Changing a nanobody against a Mesorhizobium GIY-YIG nuclease family protein

The target is a GIY-YIG nuclease family protein from an unclassified Mesorhizobium.

Target sequence: MRFYEYVYFIKPVGMDGPVKIGCTIDVQKRLRELEKSSPMQLEVAAFVRGGLGLERKLHAYFQASHSHGEWFHRSIALAHLIEKLRNGVAISDAIDLSGVKILRSGVLAASVRELRPDLFEVA

Starting nanobody, numbered sequentially along the chain: QVQLQESGGGLVQAGGSLRLSCAASGGTISDYDMGWFRQAPGKEREFVAASNWILRRTYYADSVRGRFTISRDNAKNTVYLEMNSLKPEDTAVYYCAAARMLDPSNPSPDEVDFWGQGTQVTVSS

The two are predicted to dock like this:
């Protein structure tokens, strides 16, 4: 058995947003944690296998609708993505993230260096 | 520690129907994504159907969509697979599966936490 990370989309029940886009190994546990401090009932709208890299690309992609923390306002694009994922459409078919760059200072740059050493040569 | 036991397999003629059951013990299925996988001789174990608990949706492999129905009864701690319009290509050992998380877009055997022992389904032409 392997441990997988999942990118999740959590939102208030009965609403299309705001949507929290996060990453965890256990979405059920994460949902319960979030509900402890929420005045509203929450639900998992979708999830897919994926790690921190996918999460950060999604955050960058939806940056124009960012609210606070990892919460994003509803947009037509975000709602459409969630519905495709709920129908079992693979993330690579549901959204094109190929143009999104991951740019971070400090710790993330070191991690990106391990995955993409070509980005940090000659720096 | 969840243990899964399948039943209901057997020999059936093409076009026939079977209902598989998967009884769980040693734990409750109420917080698991439950599913069925199958393995034909010489092939890899492949996804058939899932009852995704957290999304509250069911998912099916394209090859069985419209013919098979997964359901669960949490009170009886049991999952079912109703198989209709069976074809010789459906011949396989069918395995019940329990996973904390099962990605509906690409369900993988590697995501499964507990497997049943399997039940043989043979569809004759």
């Amino acid at each position: 058995m392997r441990f997988y990370e999942y990118v999740y989309f959590i939102k208030p029940v009965g609403m299309d947003g705001p949507v929290k886009i996060g990453c965890t190994i256990d979405v059920q546990k994460r949902l319960r944690e979030l509900e402890k401090s929420s005045p509203m009932q929450l639900e998992v709208a979708a999830f897919v296998r994926g790690g921190l890299g996918l999460e950060r690309k999604l955050h960058a992609y939806f940056q124009a609708s960012h609210s606070h923390g990892e919460w994003f306002h509803r947009s037509i694009a975000l709602a459409h993505l969630i519905e495709k994922l709920r129908n079992g459409v693979a993330i690579s078919d549901a959204i094109d993230l190929s143009g999104v760059k991951i740019l971070r200072s400090g710790v993330l740059a070191a991690s990106v260096r391990e995955l993409r050493p070509d980005l940090f040569e000659v720096a | 520690q969840v243990q899964l036991q399948e039943s209901g397999g057997g020999l059936v003629q093409a076009g026939g129907s079977l209902r598989l059951s998967c009884a769980a013990s040693g734990g409750t299925i109420s917080d698991y994504d439950m599913g069925w996988f199958r393995q034909a001789p010489g092939k890899e174990r492949e996804f058939v159907a899932a009852s995704n608990w957290i999304l509250r949706r069911t998912y099916y492999a394209d090859s069985v969509r419209g013919r098979f129905t997964i359901s669960r009864d949490n009170a009886k701690n049991t999952v079912y697979l109703e198989m209709n319009s069976l074809k010789p290509e459906d011949t396989a050992v069918y395995y019940c599966a329990a996973a904390r998380m099962l990605d509906p877009s690409n369900p993988s055997p590697d995501e499964v936490d507990f497997w049943g022992q399997g039940t043989q389904v043979t569809v004759s032409s």

Every structure and every effect on binding described here comes from computation rather than experiment.

The first design makes D103L and V112L in the nanobody's CDR3, and it is a far poorer predicted binder than the start. D103 rests against target V48 and R49 and hydrogen bonds to the R49 backbone. Leucine keeps the packing and reaches target F47, but its side chain cannot make that bond, and binder N52 and P104 lose their own contact with F47. Position 112 has no lasting contact either way, so 103 is the likelier cause. The starting sequence remains the working design.

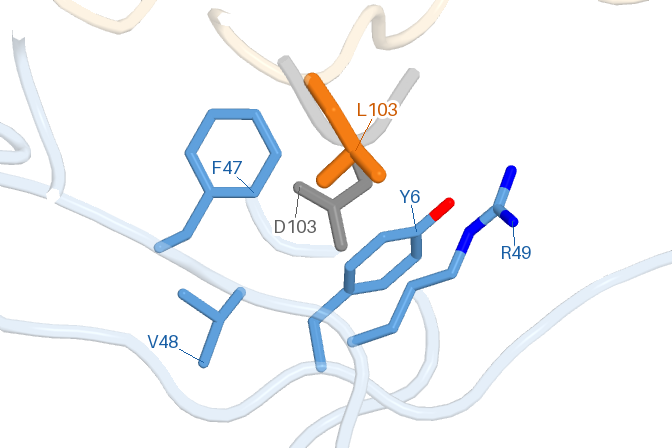
D103L beside target F47, V48 and R49, with the old side chain in gray, the new one in orange and target residues in blue. Only one of the repeated predictions is pictured each time, with dashes for its possible hydrogen bonds; some don't hold up in repeat predictions, and the text doesn't count them.

N52T with L55D, both in CDR2, is predicted to weaken binding severely. N52 touches target F47, while L55 covers a hydrophobic patch formed by target V44, A46 and F47. The variant cannot be placed reliably on the target, so there are no new contacts to read. Burying a carboxylate against that patch would plausibly be costly, though N52T may contribute.

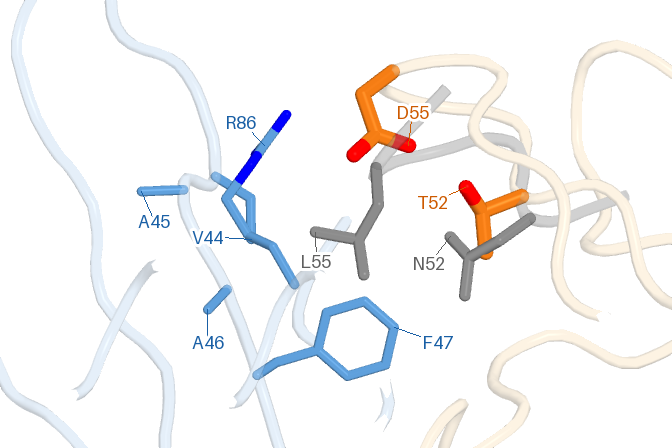
L55D and N52T with target V44, A46, F47 and R86.

Combining S105A and D110G in CDR3 gives a better predicted binder, which becomes the working design. S105 lies against target G88 and A90, and alanine keeps only the A90 contact. D110 leans on target Y4, which glycine hardly reaches. The contacts alone don't explain the gain. Shedding polar groups that make no hydrogen bond to the target may lower the cost of displacing water, or glycine may let the loop relax.

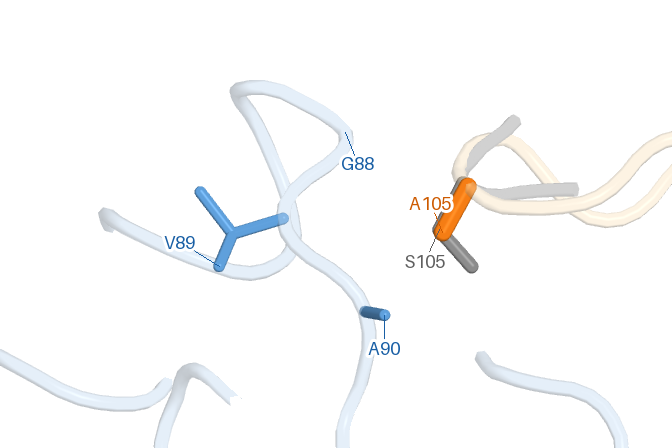
S105A next to target G88, V89 and A90.

A design carrying Y59N in CDR2 and A105V in CDR3 scores below the working design and is set aside. Y59 lies across target R86, N87 and G88 and hydrogen bonds to the R86 backbone, whereas the shorter asparagine holds none of them. Valine at 105 adds contact with target G88, but that apparently doesn't make up for the missing tyrosine.

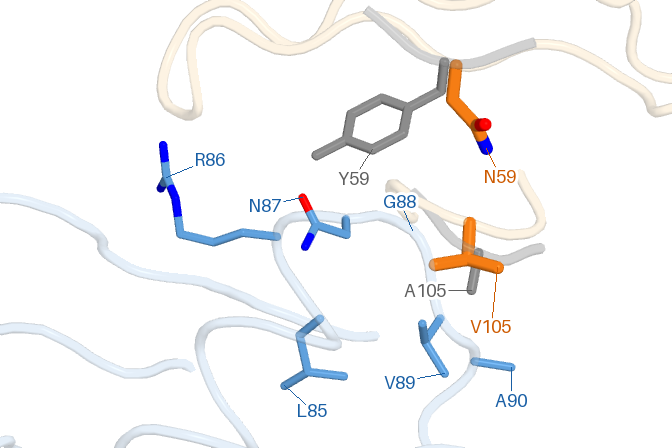
A105V and Y59N along target residues L85 to A90.

With D31V in CDR1 and L55N in CDR2, predicted binding falls sharply, and no trustworthy bound arrangement emerges. D31 bonds to target Q28 through its backbone, which valine could in principle still do. That puts more suspicion on L55N: even without a charge, a polar amide seems a poor substitute for leucine against target V44, A46 and F47.

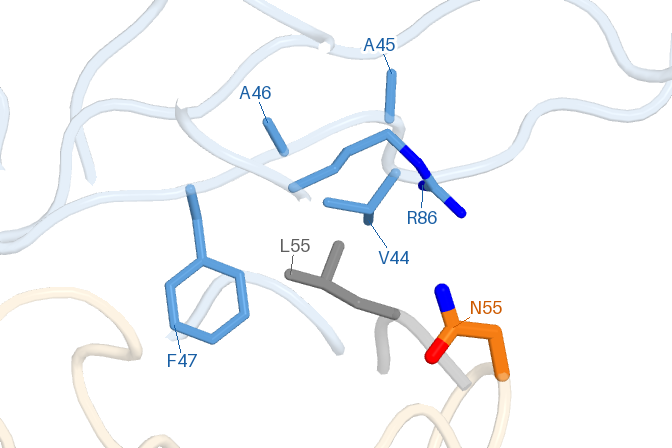
L55N, laid onto the earlier design's pose, near target V44, A46 and F47.

The CDR2 pair I54H and Y59L is predicted to diminish binding greatly. I54 fits against target Q28, V44 and F47; histidine keeps F47 but trades the others for V27. Leucine at 59 loses the tyrosine's hydrogen bond and only grazes target R86 to G88. Binder L55 also leaves target V44, and binder R100 leaves target Q28, suggesting a wider shift that new bonds to target E83 and R86 don't offset.

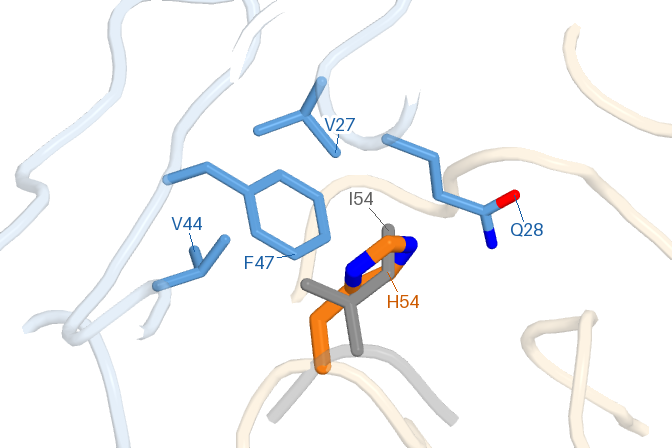
I54H among target V27, Q28, V44 and F47.

N52V in CDR2 and R100L in CDR3 leave predicted binding about the same, so neither is kept. Valine touches target F47 just as asparagine does. Leucine gives up R100's salt bridge to target D26 and its contacts with target Q28, but also removes a positive charge near target R32. These effects may cancel, or a hydrophobic residue at 52 may compensate for a loss at 100.

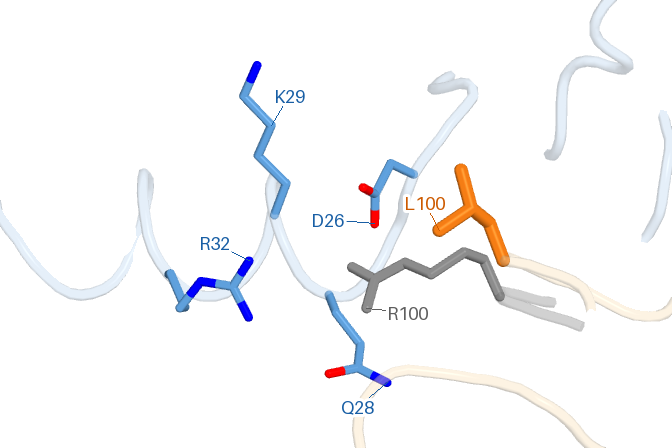
R100L with target D26, Q28, K29 and R32.

Changing CDR3 with L102F and G110E produces a much poorer predicted binder. Position 102 only brushes target F47 as either residue, and E110 gains a backbone hydrogen bond to target Y4. The losses lie elsewhere: binder Y59, R100 and M101 no longer pack against target R86, Q28 and D26, respectively. Perhaps the bulkier phenylalanine reshapes the loop, but the local contacts don't show why the pair does so poorly.

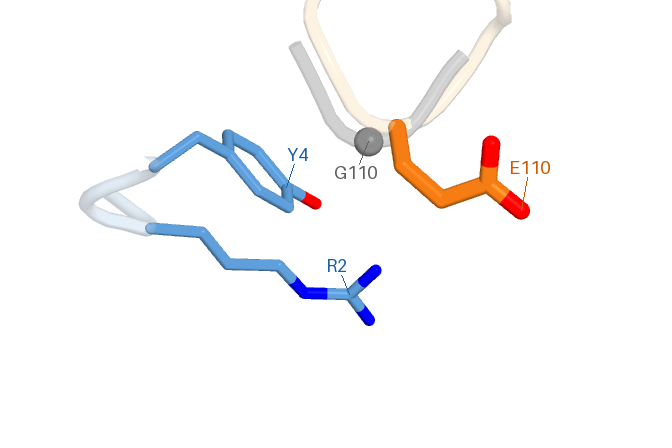
G110E near target R2 and Y4.

Pairing G110E with M101N instead, also in CDR3, scores about level with the working design, which stays in place. M101 sits against target Y6, D26, V27 and F47. Asparagine keeps all but D26, hydrogen bonds to the V27 backbone, and bonds to Y6 through its own backbone. E110 forms a salt bridge with target R2 and a hydrogen bond with target Y4. Extra polar bonds need not bring a net gain, since the groups involved must give up water to form them. The result also suggests that L102F was the larger problem in the previous design.

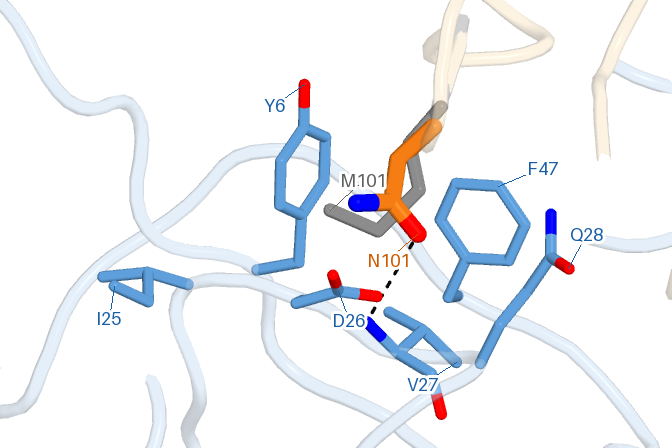
M101N surrounded by target Y6, D26, V27 and F47.

I54V in CDR2 together with M101N is predicted to strengthen binding, and both changes enter the working design. Valine retains isoleucine's contacts with target Q28, V44 and F47 in a smaller volume, and N101 again hydrogen bonds to target Y6 and V27. Since M101N brought no net gain alongside G110E, either valine supplies the improvement or the glutamate masked a benefit from asparagine. These pairs can't separate the two readings.

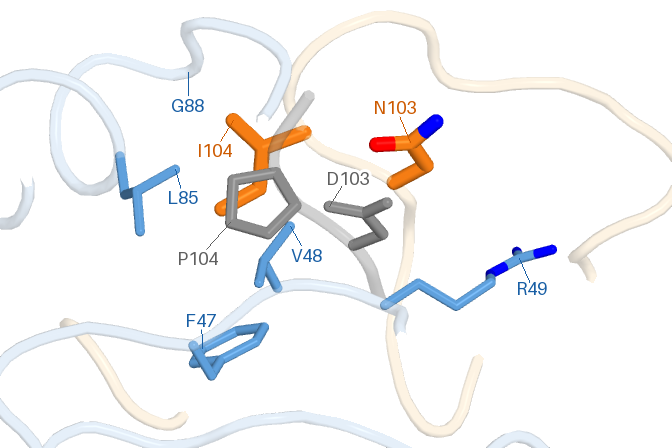
D103N and P104I by target F47, V48 and R49.



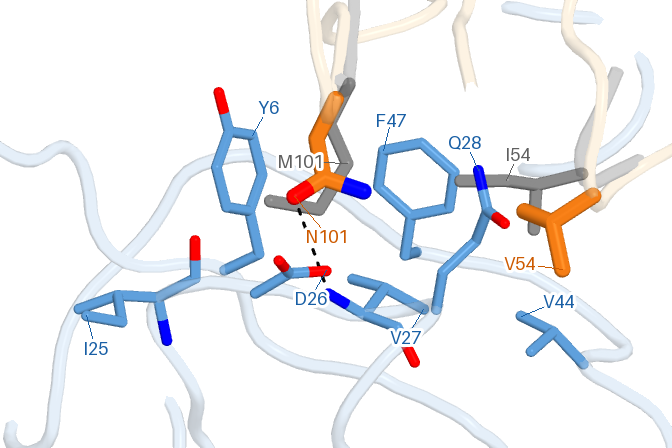
M101N and I54V with target Y6, V27, Q28, V44 and F47.

Just before that design, with I54 and M101 still in place, comes the CDR3 pair D103N and P104I, which scores far below the working design of that point and is not kept. There, D103 touches target V48 and forms a salt bridge with target R49, while neutral asparagine scarcely reaches R49. Isoleucine at 104 still meets target F47 but lacks proline's backbone restraint. Lost charge, a looser loop or both could be responsible.

Back on the updated working design, the reversion N101M plus E111W in CDR3 is predicted to weaken binding drastically, leaving no dependable model of the complex. E111 nestles among target Y4, Y6 and R49, with a hydrogen bond to Y6 and a salt bridge to R49. Tryptophan removes the charge and needs much more room. Methionine at 101 was compatible with earlier complexes, so E111W is the stronger suspect.

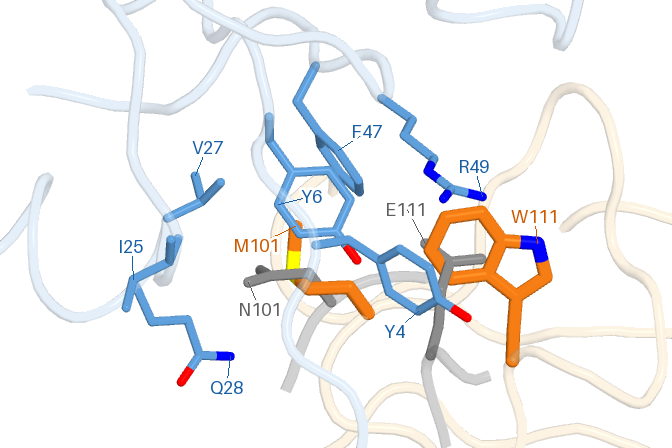
N101M and E111W with target Y4, Y6, V27, F47 and R49.

The neighbouring CDR3 changes N101S and L102D make a far poorer predicted binder, whose position on the target is uncertain. Serine may be too short to reproduce N101's packing against target Y6 and F47 and its bond to the target V27 backbone. L102 has little contact with the target, but it may support the loop in a way that a charged aspartate cannot.

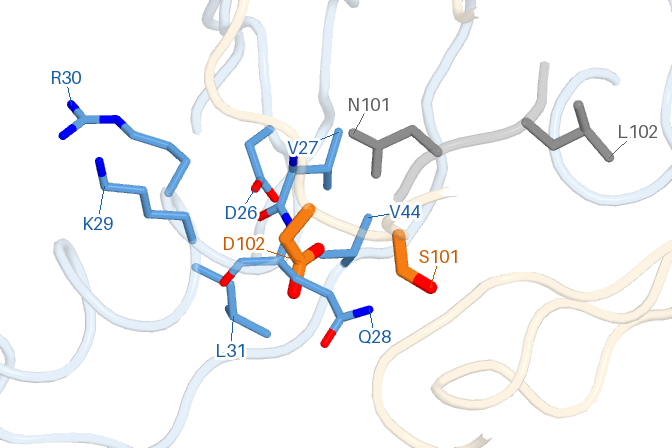
N101S and L102D, laid onto the earlier design's pose, near target D26, V27, Q28 and V44.

L102R and N106I, again in CDR3, score far below the working design, and the bound geometry is too uncertain to interpret. N106 normally bonds to target R49 through its backbone, and a branched isoleucine might disfavor the loop shape this requires. Aromatic, acidic and basic replacements for L102 have now all accompanied large losses. That hints at a structural role, although each came with another change.

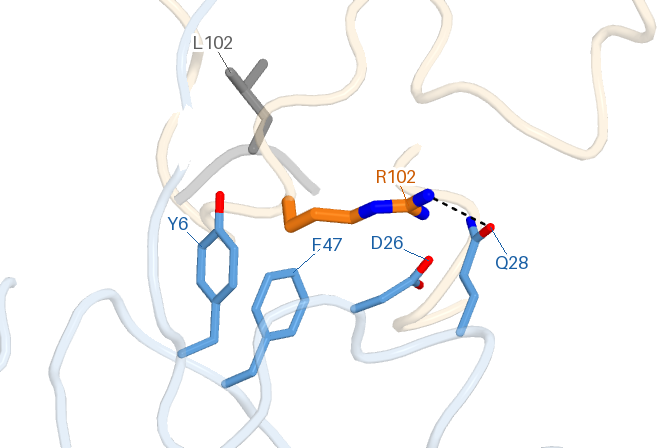
L102R with target Y6, D26, Q28 and F47.

In CDR2, W53I and R57K are predicted to boost binding, and the working design takes both. Tryptophan only skims target Q28, whereas the smaller isoleucine settles against it. Lysine stays beside the like-charged target R86 and loses arginine's hydrogen bonds to the R86 backbone and to target N87. Meanwhile, binder R56 gains a salt bridge with target E43. The loop may sit better as a whole, but neither change can take the credit alone.

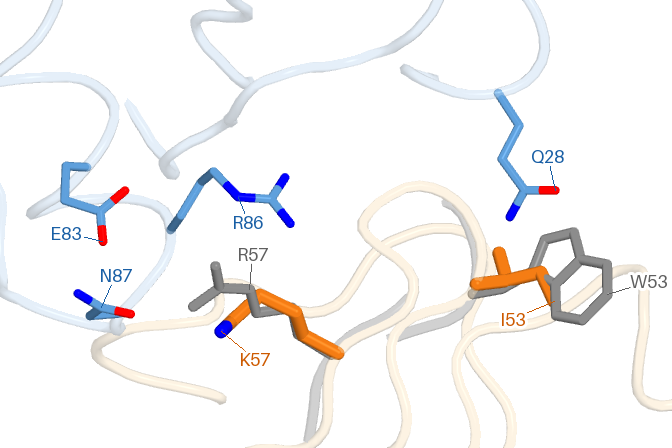
R57K and W53I with target Q28, E83, R86 and N87.

Y32R in CDR1 with Y59I in CDR2 yields a poorer predicted binder. Position 32 stays at the margin of target Q28 either way. Isoleucine at 59 loses the tyrosine's hold on target R86 and G88, and the recently gained contacts of binder I53 and R56 disappear too. Hydrophobicity alone appears not to replace the reach and hydroxyl of tyrosine.

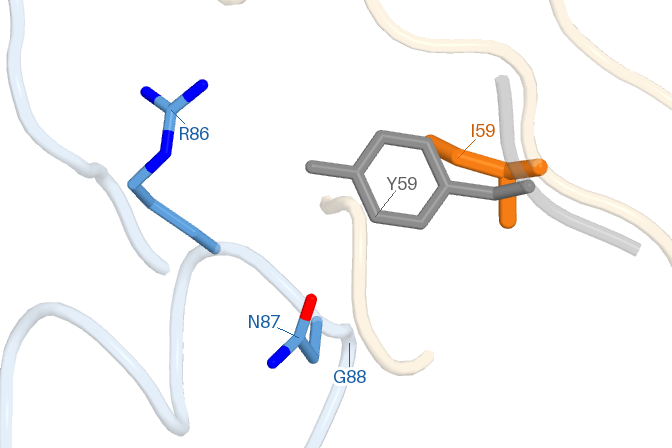
Y59I beside target R86, N87 and G88.

L55R and Y59T, both in CDR2, are predicted to diminish binding steeply. Arginine abandons leucine's patch on target V44, A46 and F47 and ends up against target R86, where the positive charges probably repel. Threonine at 59 makes no stable contact, and binder N52 and V54 lose their packing against target F47 and Q28, respectively. Neither change is kept.

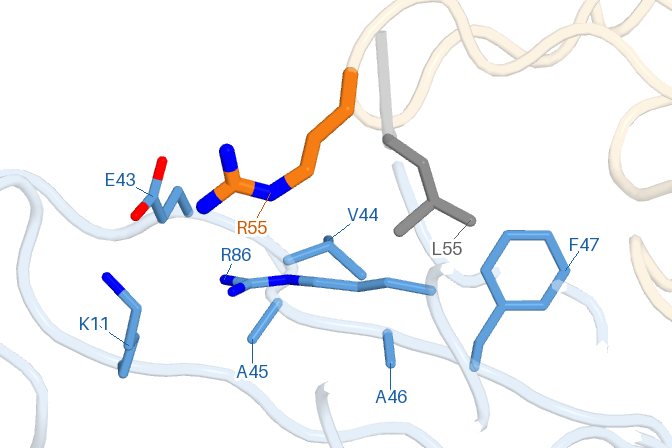
L55R with target E43, V44, A46, F47 and R86.

The best design overall carries W53I, I54V, R57K, M101N, S105A and D110G. It is a far better predicted binder than the start, and its interface is modelled with confidence.

Final sequence: QVQLQESGGGLVQAGGSLRLSCAASGGTISDYDMGWFRQAPGKEREFVAASNIVLRKTYYADSVRGRFTISRDNAKNTVYLEMNSLKPEDTAVYYCAAARNLDPANPSPGEVDFWGQGTQVTVSS

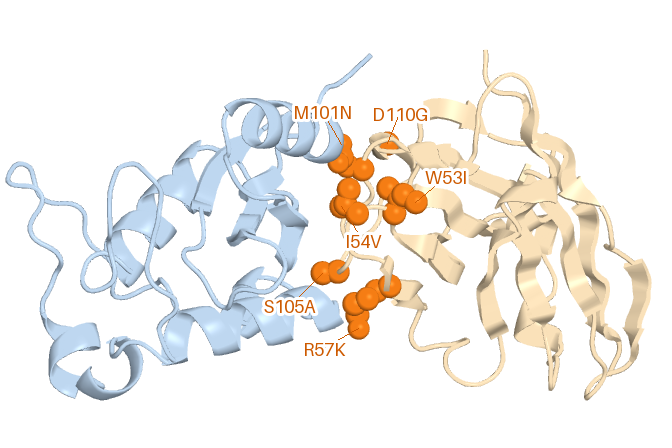
The whole final complex, with the target in pale blue, the binder in pale orange and the side chains that differ from the start as orange spheres.

Against this target, the predictions favor a compact hydrophobic center with well-placed polar groups around it. Binder V54 and L55 cover the patch at target V44, A46 and F47, with N52, N101 and P104 also meeting F47. Acidic side chains at binder 103 and 111 pair with target R49, asparagine at 101 hydrogen bonds to target Y6 and V27, and tyrosine at 59 reaches the target R86 backbone. At the edges, the favored combination has isoleucine at 53, arginine at 56 facing target E43, lysine at 57 and small residues at 105 and 110.

The predictions disfavor polar or charged residues at binder 55, histidine at 54, shorter side chains at 59, removing the negative charge at 103 or 111, and replacing L102 despite its slight contact with the target. Positions 52 and 100 look more negotiable, at least as valine and leucine together. Every design changed two residues at once, so the preferences seen repeatedly, for L55, Y59 and L102, are the best supported.